# Shaping a minibinder against a Bacteroidota four-helix bundle protein

The target, a four-helix bundle protein from Bacteroidota or possibly one domain of it: MAKVDKFEDLHCWQEARILIREIYRISNSQELKTDYSLKDQIRRASVSGMNNIAEGFSRYNVKECVRFLNIAQSSMTEVKSMLYILEDIGYVEKERLIGLHDQVDKTKKLTLGFIRYLVGRKVTKT

The starting binder, 93 residues long: NIIEELEKEAKKLKKLIKKIDDEDVKEIASDIVIFLYTDVYVLARLKKRGKDGGDTDEIEDELKQLLKQLKKLNKVLKKAIKKEKKDKKKKKR

Predicted structure:
């Protein structure tokens, strides 16, 4: 039997981890560091994305996995929405925001692709 | 042996994934394979433990369904790779 894979091996999880790293780095910037409400909200959304991918994978149940993955992709949408706030108020350089948008889009794309596969698979389990 | 058939199909899948040019598609397919291997591992363990337990028929049906899904995914990926080859030929002109 082949090696048992872990949620850490999932590319969608790995991309979410990269996003969190970047979110924490920018949230320690001079302007965002003291905007506690915005900082807290964007951190929570990004962490929720990564954690729901891990939890969905660990369920060993297709229906539950889809439920958690949908929460994860919704959390990525929330992060993306807040990136526009950062753009409008000028807390973060435009070049860095482009990279963050790309990272959110990549993470969401992988998660949705996984969801689409699971939704197309019919499994009846008790 | 159904477990051996599942492993053979999964190996085919891994080889096909390496041929995919689109990195996003490759990574999505890889995550799907990771999920499928977890299913095979769990079901194989349940089959061994349940040999005297009486639930073997349901586990066997699950394994057969998983094999169908692996074969279907192999067909889908072969089509995707073929499409990528056609698109590459158009761009080289």
């Amino acid at each position: 039997m082949a090696k048992v894979d872990k949620f850490e091996d999932l590319h969608c999880w790995q991309e979410a981890r990269i996003l969190i790293r970047e979110i924490y780095r920018i949230s320690n910037s001079q302007e965002l560091k003291t905007d506690y409400s915005l900082k807290d909200q964007i951190r929570r959304a990004s962490v929720s994305g990564m954690n729901n991918i891990a939890e969905g994978f660990s369920r060993y149940n297709v229906k539950e996995c889809v439920r958690f993955l949908n929460i994860a992709q919704s959390s990525m949408t929330e992060v993306k929405s807040m990136l526009y706030i950062l753009e409008d108020i000028g807390y973060v350089e435009k070049e860095r925001l482009i990279g963050l948008h790309d990272q959110v889009d990549k993470t969401k794309k992988l998660t949705l692709g996984f969801i689409r596969y699971l939704v197309g698979r019919k499994v009846t389990k008790t | 042996n159904i477990i051996e058939e599942l492993e053979k199909e999964a190996k085919k899948l891994k080889k096909l994934i390496k041929k995919i040019d689109d990195e996003d598609v490759k990574e999505i397919a890889s995550d799907i394979v990771i999920f499928l291997y977890t299913d095979v591992y769990v079901l194989a363990r349940l089959k061994k433990r349940g040999k005297d337990g009486g639930d073997t028929d349901e586990i066997e049906d699950e394994l057969k369904q998983l094999l169908k899904q692996l074969k279907k995914l192999n067909k889908v990926l072969k089509k995707a790779i073929k499409k990528e080859k056609k698109d590459k030929k158009k761009k080289k002109r």

The site included target helical residues around His11 and from Lys106 to Leu118, along with an aromatic patch at Phe57 and Tyr60. The binder lay across it mainly through its second helix, with its third helix at the edge. All structures and binding changes described here were computational predictions, not experimental observations.

## The middle of the second helix

The first design had glutamate in place of Asp31, leucine in place of Phe35 and tyrosine in place of Leu36. Asp31 had hydrogen-bonded to target His11 and the backbone of His11 and Cys12. Phe35 had nestled among target Phe57, Val62, Phe114 and Leu118, while Leu36 grazed target Tyr117. The changes were predicted to destabilize the complex greatly. No reliable binding arrangement emerged, so damage to the hydrogen bonds or aromatic packing could only be inferred.

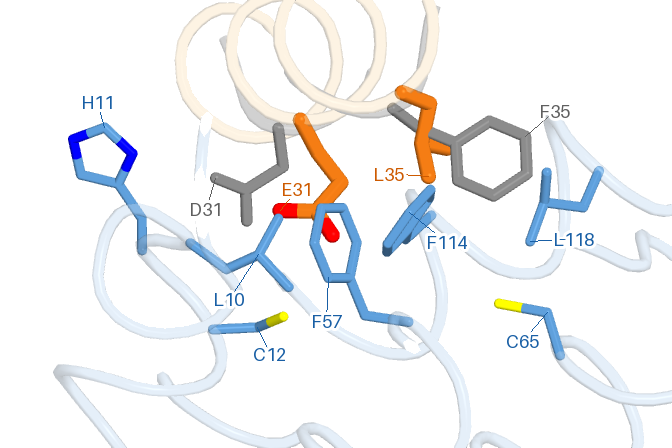
Leucine in place of Phe35 and glutamate in place of Asp31, overlaid on the earlier pose near target His11, Cys12 and Phe114, with old side chains gray, new ones orange and target residues blue. In every panel, a dashed line is a polar contact in that particular model; only those that persist from model to model count as bonds in the text.

Next came histidine in place of Asp31, leucine in place of Ile34 and phenylalanine in place of Tyr41. Beside the hydrogen-bonding aspartate, Ile34 had touched target Asp5, Asp9, Leu10 and Phe57, and Tyr41 had met target Val4. This design underperformed the start by a wide margin in silico and could not be placed with confidence. Histidine may have been a poor substitute for a short carboxylate accepting backbone hydrogen bonds.

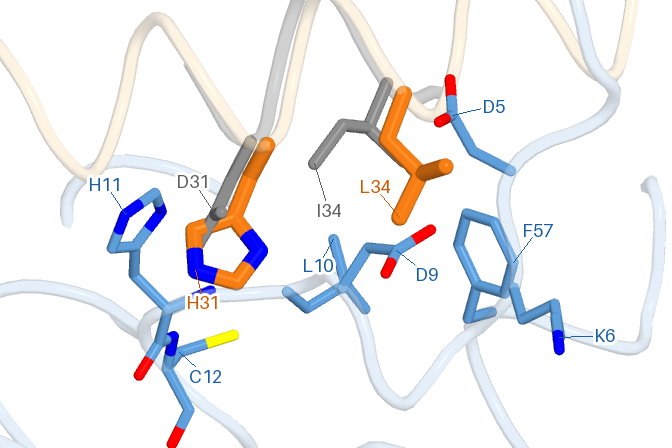
Histidine in place of Asp31 and leucine in place of Ile34, overlaid on the earlier pose near target Leu10, His11 and Phe57.

Another design carried threonine in place of Glu7, tyrosine in place of Phe35 and aspartate in place of Gln69. Glu7 had lacked a steady partner, Phe35 had filled its hydrophobic pocket, and Gln69 had touched target Arg121. Predicted binding was about the same, so the start was retained. Tyr35 kept much of the packing and hydrogen-bonded to the target's Arg59 backbone, while Asp69 formed a salt bridge with target Arg121. Such polar contacts may only repay the cost of displacing water.

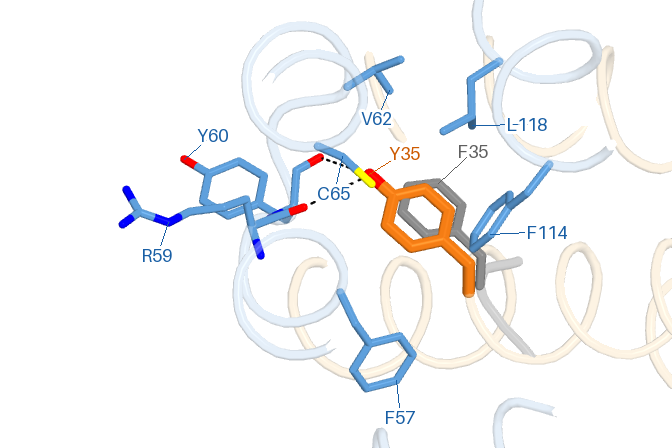
Tyrosine in place of Phe35, among target Phe57, Arg59, Phe114 and Leu118.

Methionine in place of Asp31, tyrosine in place of Ile34 and tryptophan in place of Gln69 altered residues that had met target His11, Leu10 and Arg121, respectively. The calculation strongly disfavored the combination and gave no dependable pose. Every design lacking Asp31 had now fared badly, suggesting that its hydrogen bonds mattered, although it was never changed alone.

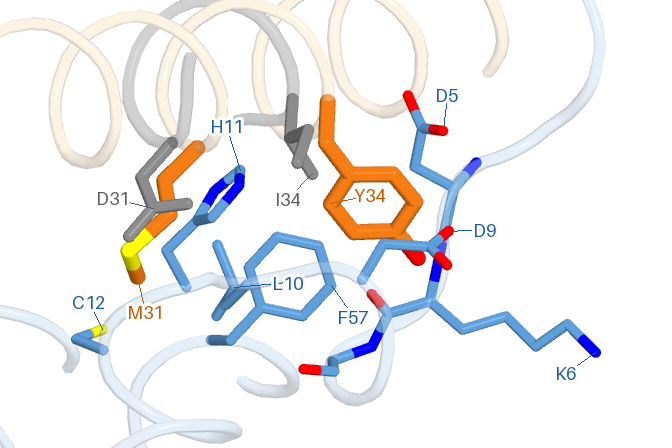
Tyrosine in place of Ile34 and methionine in place of Asp31, overlaid on the earlier pose near target Asp9, Leu10 and His11.

## The rim of the interface

The following design had leucine in place of Ile3, phenylalanine in place of Glu7 and asparagine in place of Glu62. Only Glu62 had a regular partner, target Lys125. The design performed much like the start in silico and was set aside. None of the new residues held a lasting contact, so the one with target Lys125 appeared dispensable.

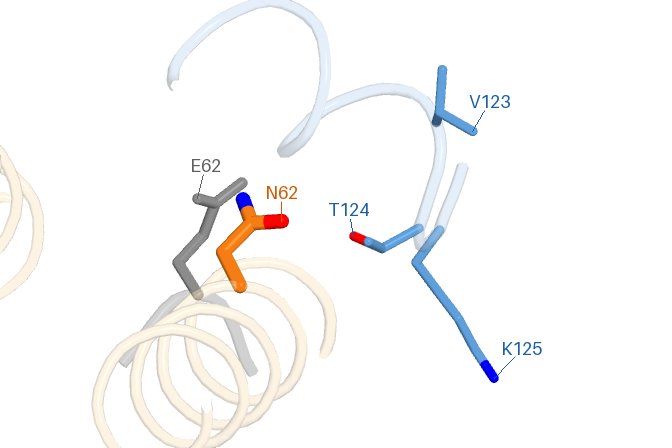
Asparagine in place of Glu62, near target Val123, Thr124 and Lys125.

Alanine in place of Glu27 came with asparagine in place of Tyr41 and aspartate in place of Gln69. Glu27 had lain against target His11 and Leu110, paired with target Lys106 but close to the like charge of target Glu15. The other two had touched target Val4 and Arg121. These changes were predicted to strengthen binding, and this became the best design so far. Ala27 kept the packing, Asn41 only brushed the target, and Asp69 paired with target Arg121. Relief of charge repulsion may have outweighed the lost salt bridge, though no change was isolated.

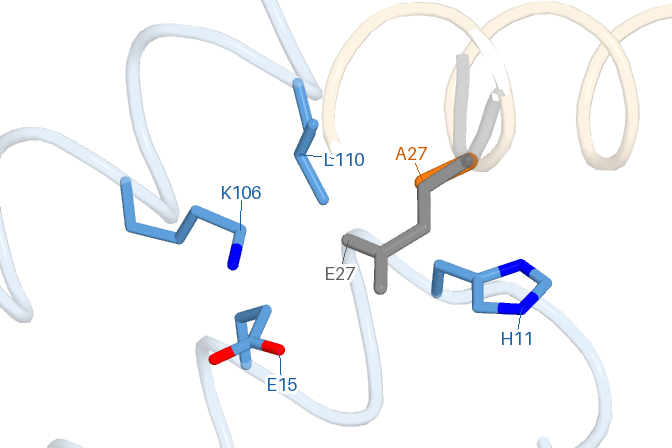
Alanine in place of Glu27, beside target His11, Glu15, Lys106 and Leu110.

## The target's aromatic surface

A single change followed, threonine in place of Ile32, which had rested against target Tyr117. It was predicted to stabilize the complex greatly and was carried forward. Thr32 touched both Phe114 and Tyr117 of the target, and the binder shifted, bringing Ile28 onto target Tyr117 and Phe35 onto target Tyr60, while Leu36 left target Tyr117. The smaller side chain probably let the helix settle more snugly against these rings.

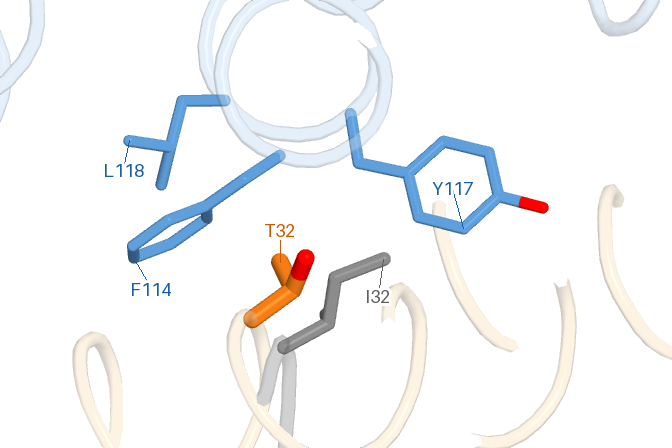
Threonine in place of Ile32, beside target Phe114, Tyr117 and Leu118.

The next design added alanine in place of Thr38, histidine in place of Val42 and aspartate in place of Lys72. Thr38 had touched target Phe57 and Tyr60, Val42 the same tyrosine, and Lys72 target Gly120. The calculation favored the set, making it the best design so far. Ala38 and His42 kept their predecessors' partners, while Asp72 had no steady contact. A better fit around target Tyr60 was plausible, but the contacts alone did not explain the gain.

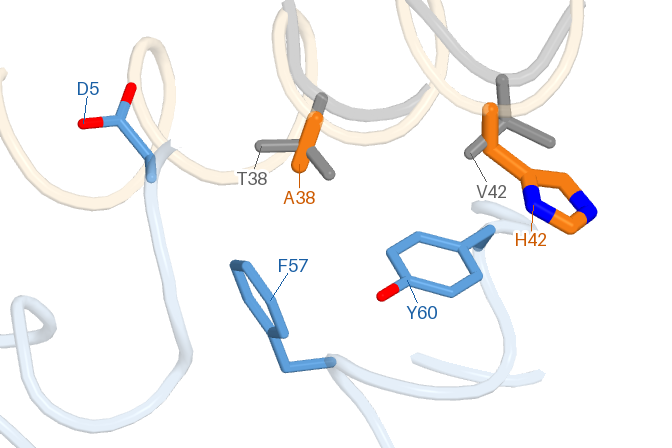
Alanine in place of Thr38 and histidine in place of Val42, near target Phe57 and Tyr60.

## Along the second helix

Glutamate in place of Lys19, leucine in place of Ala27 and glutamate in place of Asp39 were tried together. Lys19 had no regular partner, Ala27 had touched target His11 and Leu110, and Asp39 target Tyr60. The changes were predicted to weaken binding and were dropped. Leu27 kept the same neighbors and Glu39 formed a salt bridge with target Arg121, but Asp24 lost packing against target Lys106 and Leu110, as did Thr32 against target Phe114. The helix may have been nudged from its seat.

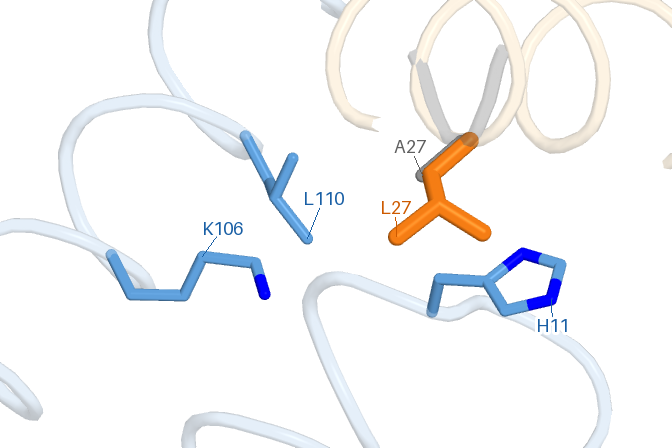
Leucine in place of Ala27, near target His11, Lys106 and Leu110.

Then came tryptophan in place of both Ala29 and Thr32, with asparagine in place of Ile34. Ala29 had skimmed target Tyr117, Thr32 had met target Phe114 and Tyr117, and Ile34 had covered the patch around target Leu10 and Phe57. In silico, this heavily underperformed the best design so far. Both tryptophans reached target Tyr117, but position 32 lost target Phe114, Leu73 lost target Tyr117, and Asn34 left its patch for target Val4. Crowding and lost hydrophobic packing were both plausible causes.

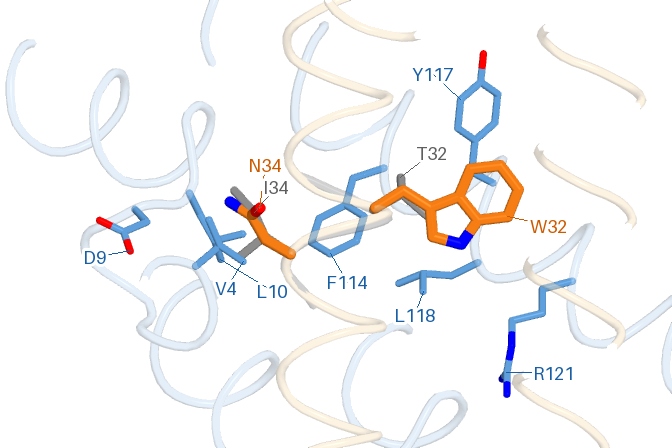
Asparagine in place of Ile34 and tryptophan in place of Thr32, with target Val4, Leu10, Phe114 and Tyr117.

Histidine in place of Ala27, the neighbor of target His11 and Leu110, was tested alone. The calculation showed no real preference, and alanine stayed. His27 touched the same pair, suggesting that this position had room for more than a methyl group.

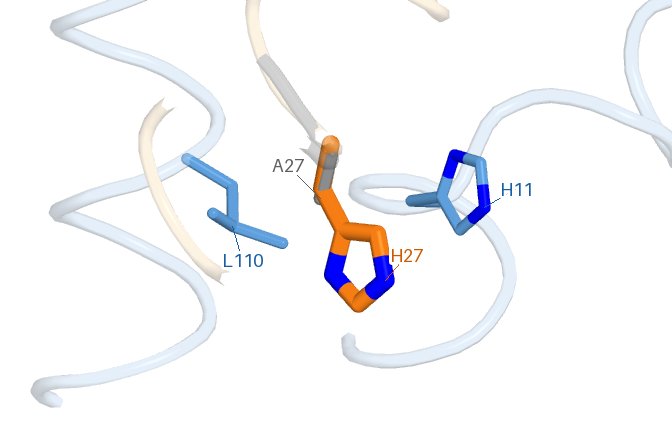
Histidine in place of Ala27, beside target His11 and Leu110.

## The third helix and target Tyr117

One design combined alanine in place of Ser30, glutamine in place of Tyr37 and alanine in place of Val76. Ser30 had grazed target His11, Tyr37 had no steady partner, and Val76 had leaned on target Tyr117. Predicted stability hardly moved, and the changes were not kept. Ala76 still reached the tyrosine, while target Asp5 traded its contact with Ile34 for packing with Ala38 and a hydrogen bond with Asn41, perhaps an even exchange.

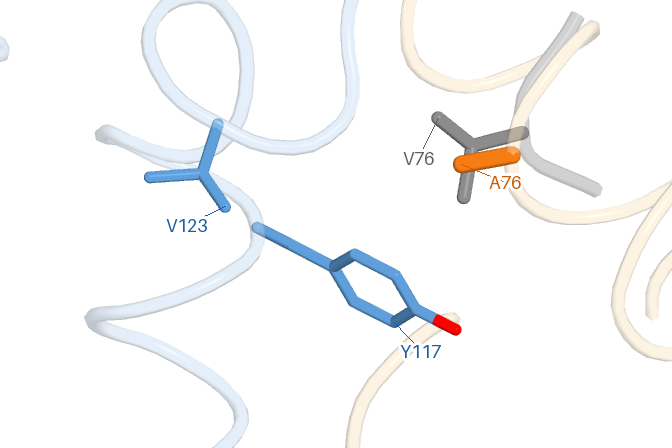
Alanine in place of Val76, near target Tyr117 and Val123.

Alanine in place of Val76, against target Tyr117, was then examined by itself. It ran about level with the best design so far in silico, so valine remained. The contact persisted, implying that valine's extra carbons contributed little.

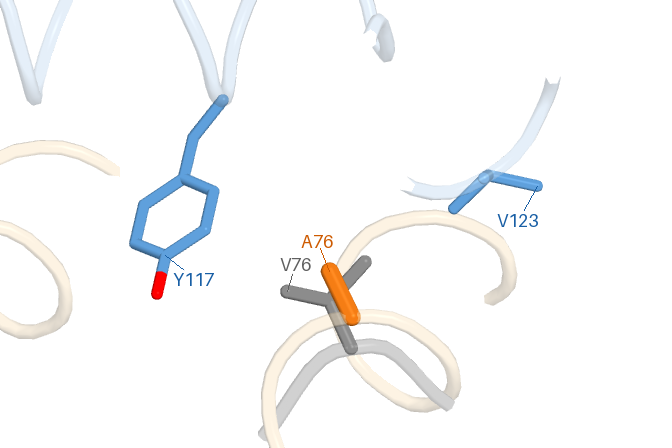
Alanine in place of Val76, with target Tyr117 and Val123 alongside.

## The hydrophobic center and its borders

Tyrosine in place of both Ile28 and Phe35 was combined with isoleucine in place of Ala38. Ile28 had lain over target Leu110, Gly113 and Tyr117, Phe35 in the pocket between target Phe57 and Phe114, and Ala38 against target Phe57 and Tyr60. The design was predicted to weaken binding sharply, and no trustworthy pose was found. All the changes added bulk, so overpacking seemed likely. Tyr35 had been tolerated earlier, but that was before the binder shifted.

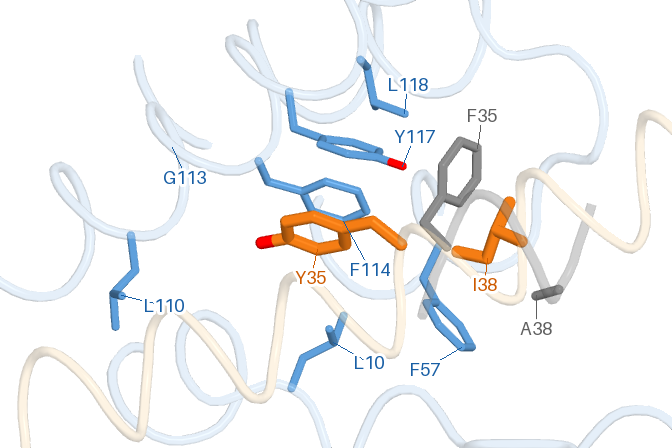
Tyrosine in place of Phe35 and isoleucine in place of Ala38, with target Phe57, Phe114 and Leu118.

Leucine in place of Asp39 changed another neighbor of target Tyr60. It was neither favored nor disfavored by the calculation, and aspartate was retained. Leu39 kept that contact, but Phe35 lost target Tyr60 and Asn61, and Leu36 lost target Leu118. Those losses may have offset any hydrophobic benefit.

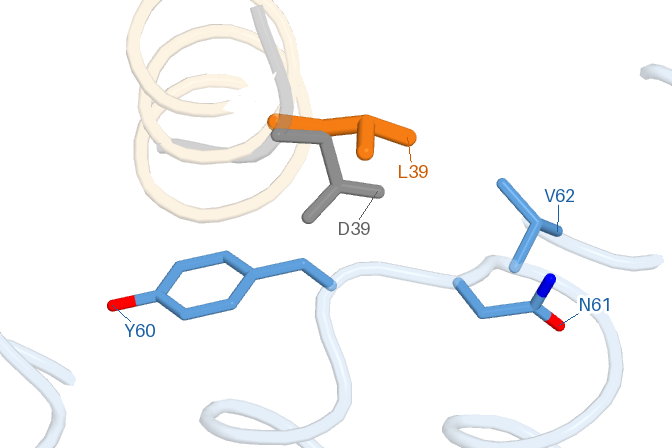
Leucine in place of Asp39, near target Tyr60, Asn61 and Val62.

Another design had glutamate in place of Asp21, leucine in place of Val25 and lysine in place of Asp72. Neither aspartate had a steady partner, and Val25 had just reached target Tyr117. Predicted binding was essentially unchanged, and the changes were left out. Leu25 settled against the tyrosine and Lys72 regained target Gly120, so extra peripheral contacts apparently added little.

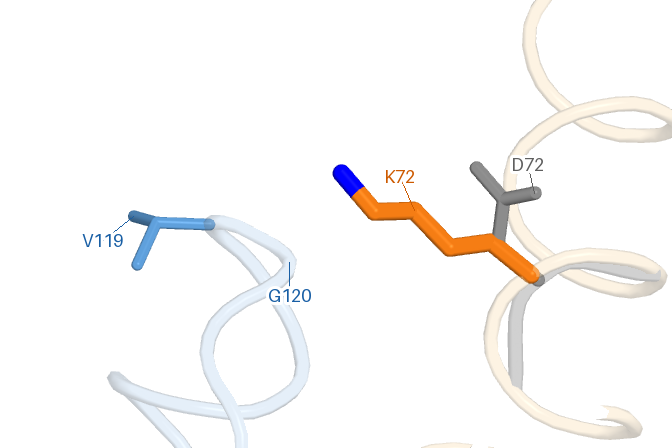
Lysine in place of Asp72, near target Val119 and Gly120.

## The interface as a whole

The best design overall carried Ala27, Thr32, Ala38, Asn41, His42, Asp69 and Asp72. It far outperformed the start in silico, with a confidently predicted interface.

Its sequence: NIIEELEKEAKKLKKLIKKIDDEDVKAIASDTVIFLYADVNHLARLKKRGKDGGDTDEIEDELKQLLKDLKDLNKVLKKAIKKEKKDKKKKKR

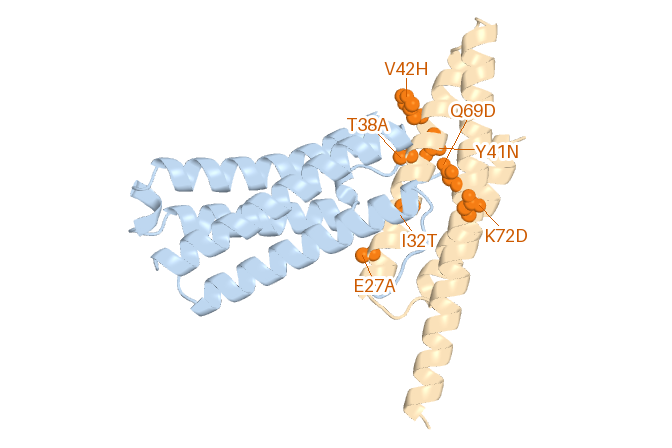
The whole final complex, with the target pale blue, the binder pale orange and side chains that differ from the start as orange spheres.

The predictions favored a second helix with both polar and hydrophobic anchors. Asp31 supplied a short carboxylate for the target backbone at His11 and Cys12, and Asp24, never varied, paired with target Lys106 and Lys109. Phe35 placed an aromatic ring among target Phe57, Tyr60, Phe114 and Leu118, supported by aliphatic Ile28 and Ile34. From the third helix, Leu73, Val76 and Leu77 gathered around target Tyr117.

Between the anchors, the calculation preferred compact side chains. Threonine at binder position 32 was the only gain traced to a single change, while alanines at 27 and 38 belonged to favored combinations. Position 27 also accepted histidine, and probably did best without a negative charge near target Glu15.

The predictions argued against replacing Asp31 or Ile34 and against adding bulk at binder positions 28, 32 and 38, although each warning came from combined changes. New salt bridges and contacts at the rim did not reliably improve predicted binding, which seemed to depend more on how closely the central helix fitted the target.